# Fitting a nanobody to an archaeal histone

A glutamate projects from a helix of this archaeal histone, and the starting nanobody's CDR2 loop gathers around it, offering backbone hydrogen bonds. CDR1 lies further along the helix, and CDR3 reaches the histone's amino-terminal tail.

Target sequence: MPKEHILPVAAMERLLKLGGADRVSEDAKIALRSILEEYTQGLAEEASKLARHAGRKTVRAADLRLASKK

Starting nanobody: QVQLQESGGGLVQPGGSLRLSCAASGSFFVIDKSGWYRQVPGKERELVATIGIADRTTFADSARGRFTISRGNAKNTVYLQMNNLKPEDTAVYYCWSRDAGEYGIITWGQGTQVTVSS

A model of the two together, with the target as the first chain:
């Protein structure tokens, strides 16, 4: 299955610097991108289940908020 | 380039257990997903289990509840713990890993034979 990344690598550097990093390696940016995409996939799956349980096809902020607690 | 080496296969009686290992080596790689496929001769490979960079796991229905997948302390080794083995689990087990780069290059191991028979 081909892998297509959605998040830009440059944004990973910015996020790490906002969190206190002085310098950011290329492999750190690549790793963070994969971590965030994996986390977001799990979050989206859970939020989608919550929306479906409520009879909706649209994911709302409350679904994401509830999904993120677990 | 990444190289994968499986180990831990063998002959086991029904109901027994095996632990497969997949050691990744090579220069300069970030792996974002790893897993195991198995293949019975003459049939297509089938997915058994996956583990992501953040330890999110998935399992084929045939493996759920009996197999677990985990990562070693050094994060360069992936394990497949197979419990309550059945004759239909007999296959060559291949580990694989996916590179985190833009092209998602997949590397496969050479395979390790698992035989479940009395």
């Amino acid at each position: 299955m081909p892998k297509e990344h959605i998040l830009p690598v440059a944004a990973m550097e910015r996020l790490l610097k906002l969190g206190g990093a002085d310098r950011v390696s290329e492999d750190a940016k690549i790793a963070l991108r994969s971590i965030l995409e994996e986390y977001t996939q799990g979050l989206a799956e859970e939020a989608s289940k919550l929306a479906r349980h409520a009879g909706r096809k649209t994911v709302r902020a409350a679904d994401l908020r509830l999904a993120s607690k677990k | 380039q990444v190289q994968l080496q499986e180990s831990g296969g063998g002959l086991v009686q029904p109901g027994g257990s095996l632990r497969l290992s997949c050691a990744a080596s090579g220069s300069f790689f970030v792996i974002d997903k790893s897993g195991w496929y198995r293949q019975v001769p003459g049939k297509e490979r089938e997915l058994v289990a996956t583990i992501g960079i953040a330890d999110r796991t998935t399992f084929a229905d045939s493996a759920r509840g009996r197999f677990t997948i985990s990562r070693g302390n050094a994060k360069n080794t992936v394990y497949l713990q197979m419990n309550n083995l059945k004759p239909e689990d007999t296959a060559v087990y291949y580990c694989w890993s996916r590179d985190a780069g833009e092209y998602g290059i997949i590397t496969w191991g050479q395979g390790t034979q698992v035989t479940v028979s009395s």

All structures and outcomes here come from computer prediction, not measurement. Numbering is sequential along each chain, not an antibody scheme. Changes are always in the binder, and each mutant is built from and compared with the best design so far.

## CDR2 and the helix

What happens to binding in the A54I/G104S mutant? Ala54 packs against and backbone-bonds to the target's Glu38, while Gly104 grazes its Lys3. Binding likely goes up, and both changes carry forward. Ile54 keeps the bond and also reaches the target's Ile35 and Tyr39, plausibly burying more hydrophobic surface. Ser104 hydrogen-bonds to the target's His5, so either change could be responsible.

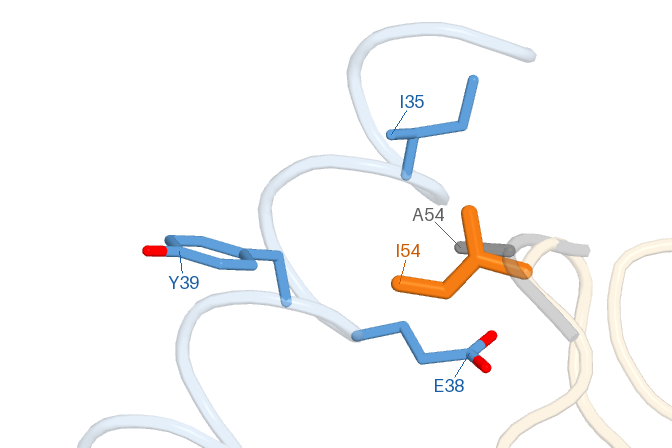
A54I beside the target's Ile35, Glu38 and Tyr39, with the old side chain gray, the new one orange and target residues blue. The close-ups each come from a single predicted structure, whose polar contacts are dashed; only those that persist from model to model count as bonds in the text.

Would V30T/I53L/I54P make the binder better? Val30 rests on the target's Asp27, Ile30 and Ala31, Ile53 on its Ala31, Ser34, Ile35 and Glu38, and Ile54 beside them. Probably not; it looks far worse. No reliable pose emerges. Proline lacks a backbone NH to offer Glu38, though the other changes may also matter.

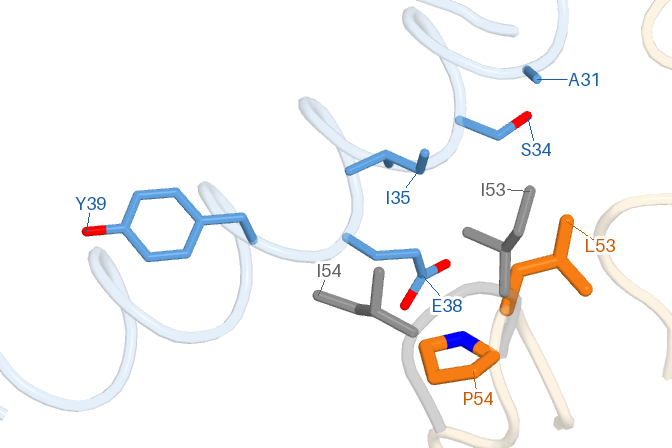
I53L and I54P near the target's Ala31, Ile35, Glu38 and Tyr39.

Does G52Y/G101Y improve or worsen binding? Gly52 just brushes the target's Glu38, and Gly101 backbone-bonds to its Arg33. The prediction is much worse binding. The placement is too uncertain to read contacts, but either ring could crowd a spot suited to glycine.

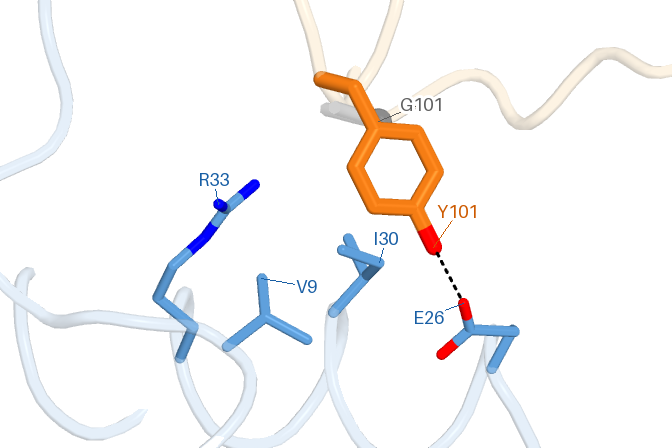
G101Y near the target's Glu26, Ile30 and Arg33.

How does binding respond to G52Y/I54R, which alters that same Gly52 and the isoleucine covering the target's Ile35 and Tyr39? It likely drops sharply. Both new side chains touch the helix, and the binder's Arg56 gains a salt bridge to the target's Glu38. However, positions 53, 54 and 56 lose their backbone bonds to it, suggesting a displaced loop.

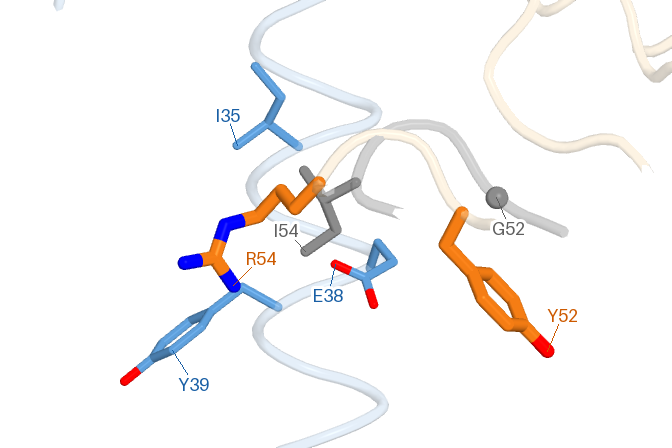
G52Y and I54R with the target's Ile35, Glu38 and Tyr39.

Would D32N/I53R/W96F be an improvement? Asp32 hydrogen-bonds to the target's Ser34, Ile53 lies against the helix, and Trp96 has no lasting target contact. Probably not; it looks far worse, with no dependable pose. Putting arginine on a largely nonpolar patch is one possible cause.

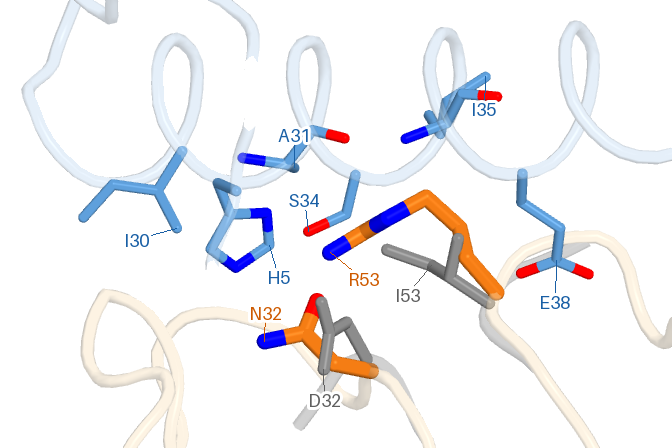
D32N and I53R, laid onto the earlier design's pose, near the target's Ala31, Ser34 and Ile35.

Does F29K/G52L/I53M help or hurt? Phe29 touches the target's Ile30, while Gly52 and Ile53 border its Glu38. It is predicted to hurt badly. Lys29 still meets Ile30 and Leu52 presses on Glu38, but Met53 covers less of the helix and the binder's Arg56 loses its hold. Crowding at position 52 may be responsible.

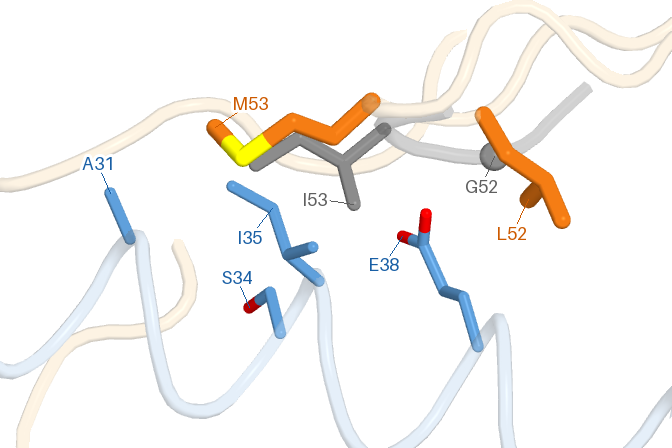
G52L and I53M beside the target's Ala31, Ser34, Ile35 and Glu38.

What happens to binding with G52A/D55G, where both original residues only skim the target's Glu38? It likely falls steeply. Ala52 packs against Glu38, Gly55 makes no stable contact, and the binder's Ile53 and Ile54 lose their backbone bonds. Even a methyl group may be too much at 52, although Gly55 could also loosen the loop.

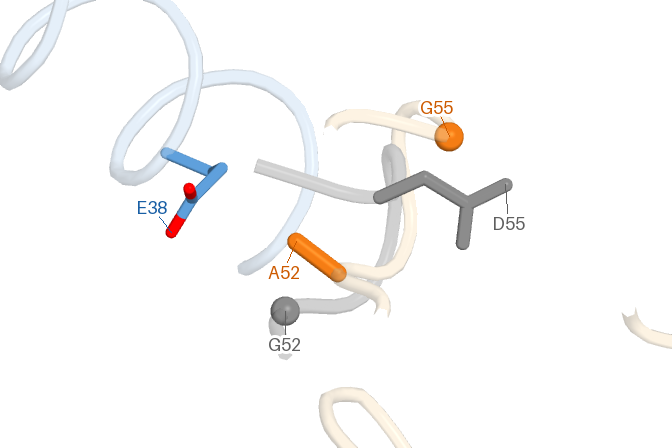
G52A and D55G around the target's Glu38.

Would V30M/I53F/D55L make a better binder? Val30 and Ile53 flank the target's Ala31, and Asp55 sits at the edge of its Glu38. Probably not; it looks worse. Met30 and Phe53 keep most of the old contacts, and Leu55 adds a backbone bond to Glu38. The binder's Gly101 loses its bond to the target's Arg33, but the contacts offer no clear explanation.

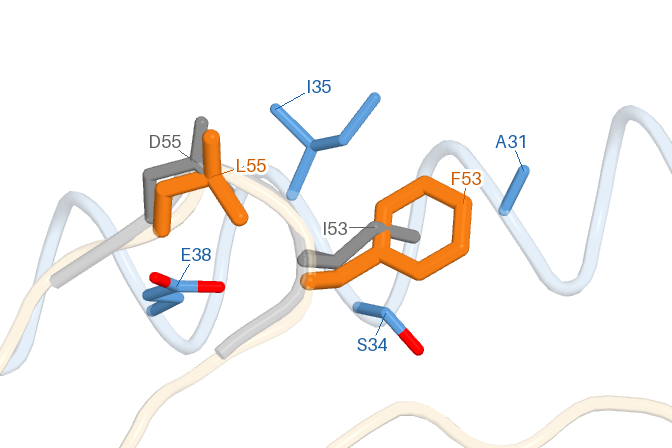
I53F and D55L with the target's Ala31, Ser34, Ile35 and Glu38.

Is binding improved or worsened by V30W/D55I? Val30 sits on the target's Asp27, Ile30 and Ala31, while Asp55 contributes little contact. It is predicted to worsen greatly, and no convincing pose forms. Tryptophan may be too bulky here, or a branched residue at 55 may strain the loop.

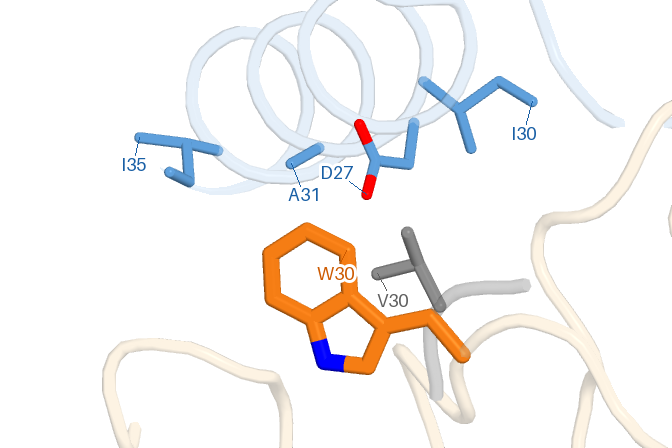
V30W near the target's Asp27, Ile30, Ala31 and Ile35.

## CDR3 and the amino-terminal tail

What does F29S/K33L/G101Y do to binding? Phe29 touches the target's Ile30, Lys33 has no steady partner, and Gly101 bonds to the target's Arg33. Binding likely stays put, so the changes are not kept. Ser29 leaves Ile30 as Tyr101 arrives there, and Leu33 meets the target's Met1, so gains and losses may cancel. Tyr101 can apparently be accommodated, casting suspicion on Tyr52 in the earlier pairing.

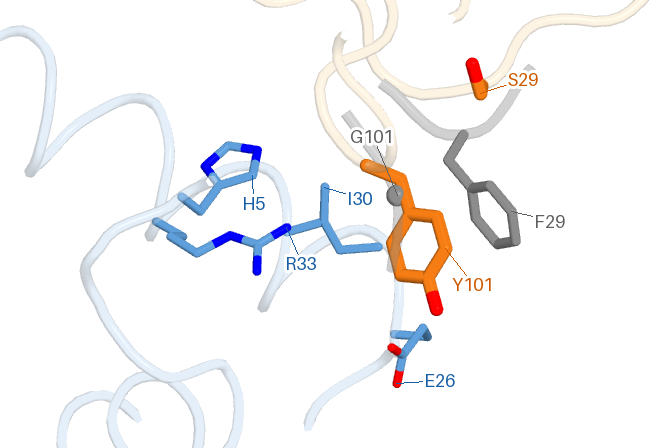
F29S and G101Y near the target's Glu26, Ile30 and Arg33.

Would K33R/G101Y/Y103L make the binder better? Neither Lys33 nor Tyr103 holds the target steadily, and Gly101 offers its backbone bond. Probably, yes, and this becomes the best design so far. The binder's Arg33 forms a salt bridge with the target's Glu38, Tyr101 packs on its Ile30, and Leu103 lies along its tail from Pro2 to His5. Ser104 loses its hydrogen bond. Charge pairing and added packing could both help; neither is tested alone.

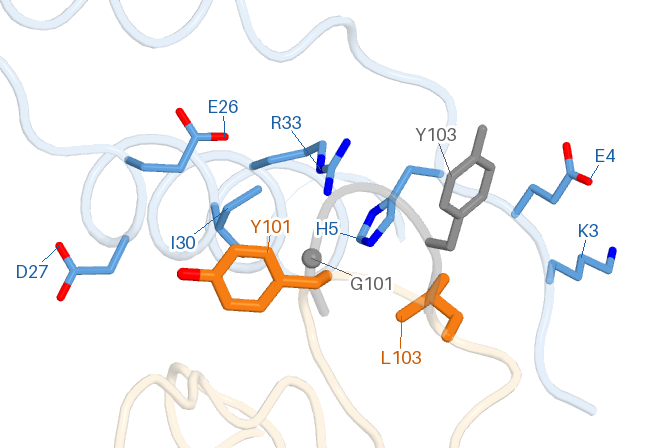
G101Y and Y103L with the target's Lys3, Glu4, His5 and Ile30.

Does Y101I/L103Y/S104M strengthen or weaken binding? Tyr101 covers the target's Ile30, Leu103 lines the tail, and Ser104 now has no regular contact. It is expected to weaken it greatly. Ile101 still touches Ile30, and Tyr103 hydrogen-bonds to the target's His5 and Glu37 but misses its Pro2, which Met104 only grazes. The new bonds may not repay a poorer fit.

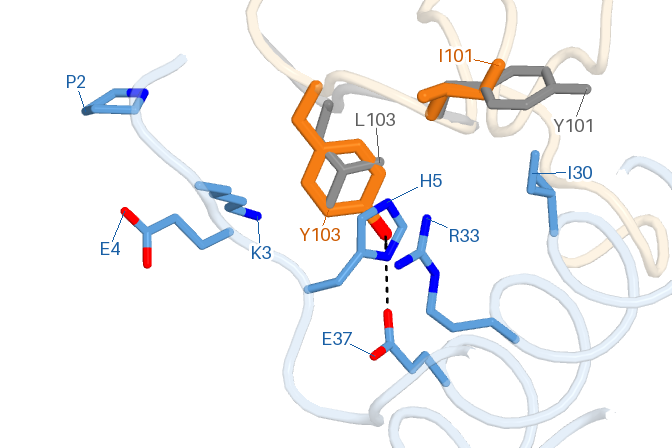
Y101I and L103Y with the target's Pro2, His5, Ile30 and Glu37.

## Across helix and tail

What happens to binding in D32L/R33K/I53N? Asp32 bonds to the target's Ser34, the binder's Arg33 pairs with the target's Glu38, and Ile53 packs on the helix. It likely plunges, leaving no trustworthy pose. Earlier designs bind in the model with Lys33, so the lost polar group at 32 and hydrophobic group at 53 are likelier causes.

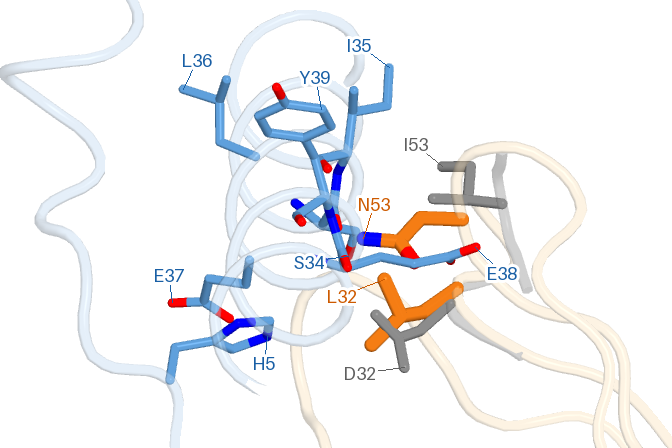
D32L and I53N, laid onto the earlier design's pose, near the target's Ser34, Ile35 and Glu38.

Would Y101R/L103R, replacing the residues on the target's Ile30 and tail, be an improvement? Probably not; it looks unchanged, and is not kept. Arg103 spans Pro2 to His5 and adds a salt bridge to the target's Glu37. Arg101 backbone-bonds to the target's Arg33, while the binder's Phe29 returns to Ile30. Arginine's long stem may stand in for leucine.

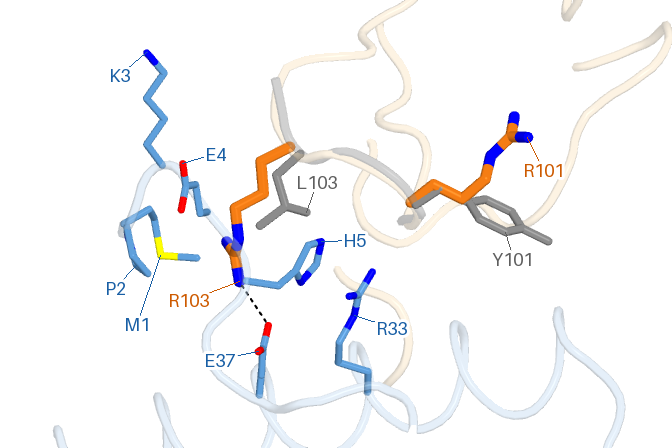
Y101R and L103R with the target's Pro2 through His5, Arg33 and Glu37.

Does I54A/Y101A/L103P improve or worsen binding? These residues cover the target's Ile35 and Tyr39, its Ile30, and its tail, respectively. The prediction is far worse binding. Ala54 retains only Glu38, Ala101 hardly reaches the helix, and Pro103 touches only His5. Losing packing in all these places probably explains it.

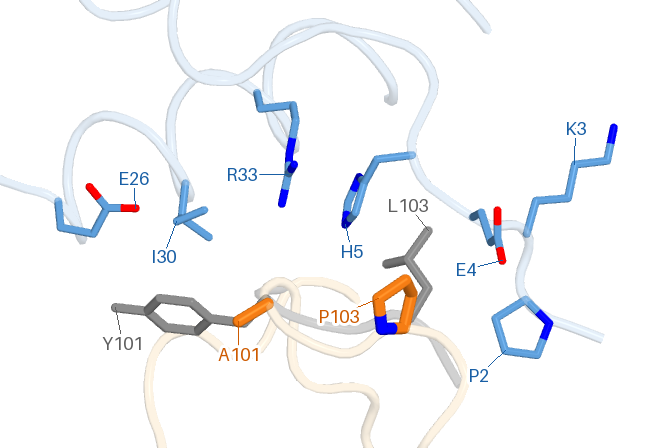
Y101A and L103P near the target's Pro2, His5, Ile30 and Arg33.

How does binding fare with G52N/Y101N/L103Y? Gly52 skims the target's Glu38, Tyr101 rests on its Ile30, and Leu103 follows the tail. It likely goes down a long way. Asn52 hydrogen-bonds to Glu38 and Asn101 to the target's His5 and Arg33, but Tyr103 covers less tail. The binder's Ile53 and Ile54 lose their backbone bonds, again suggesting that a side chain at 52 disturbs the loop.

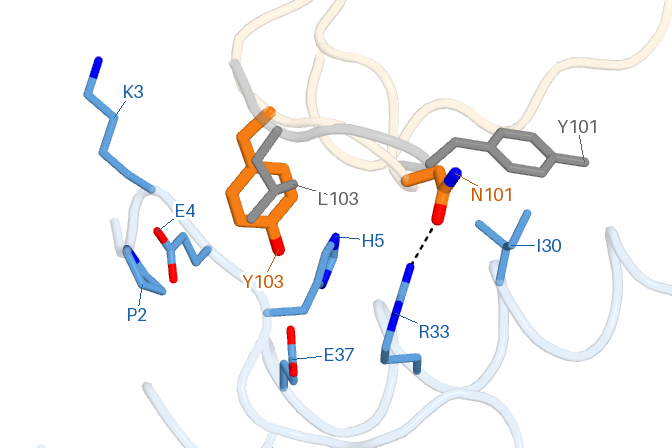
Y101N and L103Y with the target's Lys3, His5, Ile30 and Arg33.

Would I54L/D55E/R56E make the binder better? Ile54 and Arg56 both pack against and backbone-bond to the target's Glu38, with Asp55 barely involved. Probably not; it looks far worse, and no credible pose appears. Replacing a positive charge with a negative one beside Glu38 plausibly causes repulsion.

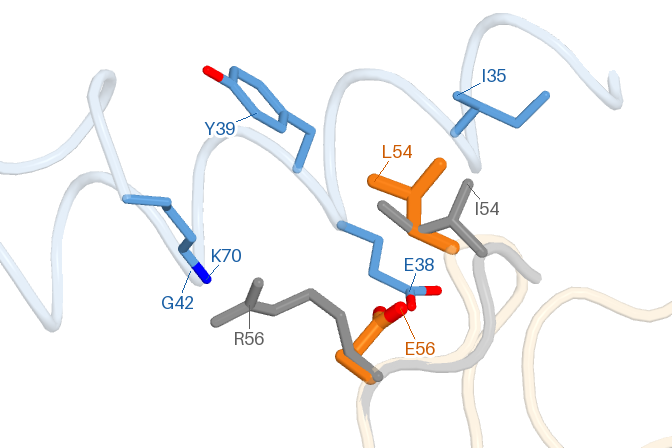
I54L and R56E, laid onto the earlier design's pose, near the target's Ile35, Glu38, Tyr39 and Gly42.

## What the histone asks of a binder

The best design overall carries K33R/A54I/G101Y/Y103L/G104S. It is predicted to bind far better than the starting nanobody, with moderate confidence in the modelled interface.

Its sequence: QVQLQESGGGLVQPGGSLRLSCAASGSFFVIDRSGWYRQVPGKERELVATIGIIDRTTFADSARGRFTISRGNAKNTVYLQMNNLKPEDTAVYYCWSRDAYELSIITWGQGTQVTVSS

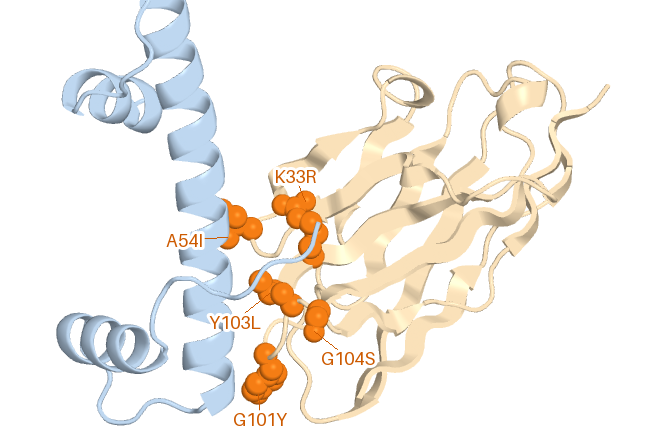
The whole final complex, target pale blue and binder pale orange, with side chains that differ from the start as orange spheres.

The predictions favor surrounding the target's Glu38 with backbone bonds from binder positions 53, 54 and 56, plus a salt bridge from arginine at 33. Along the helix, they favor valine at 30 and isoleucines at 53 and 54 for the surface running from the target's Ile30 to Tyr39, with the binder's Asp32 bonding to the target's Ser34.

In CDR3, Ala100 supplies backbone bonds to the target's His5 and Arg33. Tyrosine at 101 suits the target's Ile30 and leucine at 103 suits its tail, although a pair of arginines does about as well.

Because changes always come in groups, individual verdicts remain inferences. Still, the predictions argue against any side chain at Gly52, replacing Ile53, proline at 54, great bulk at 30, negative charge at 56, and trimming the side chains that pack on the helix and tail.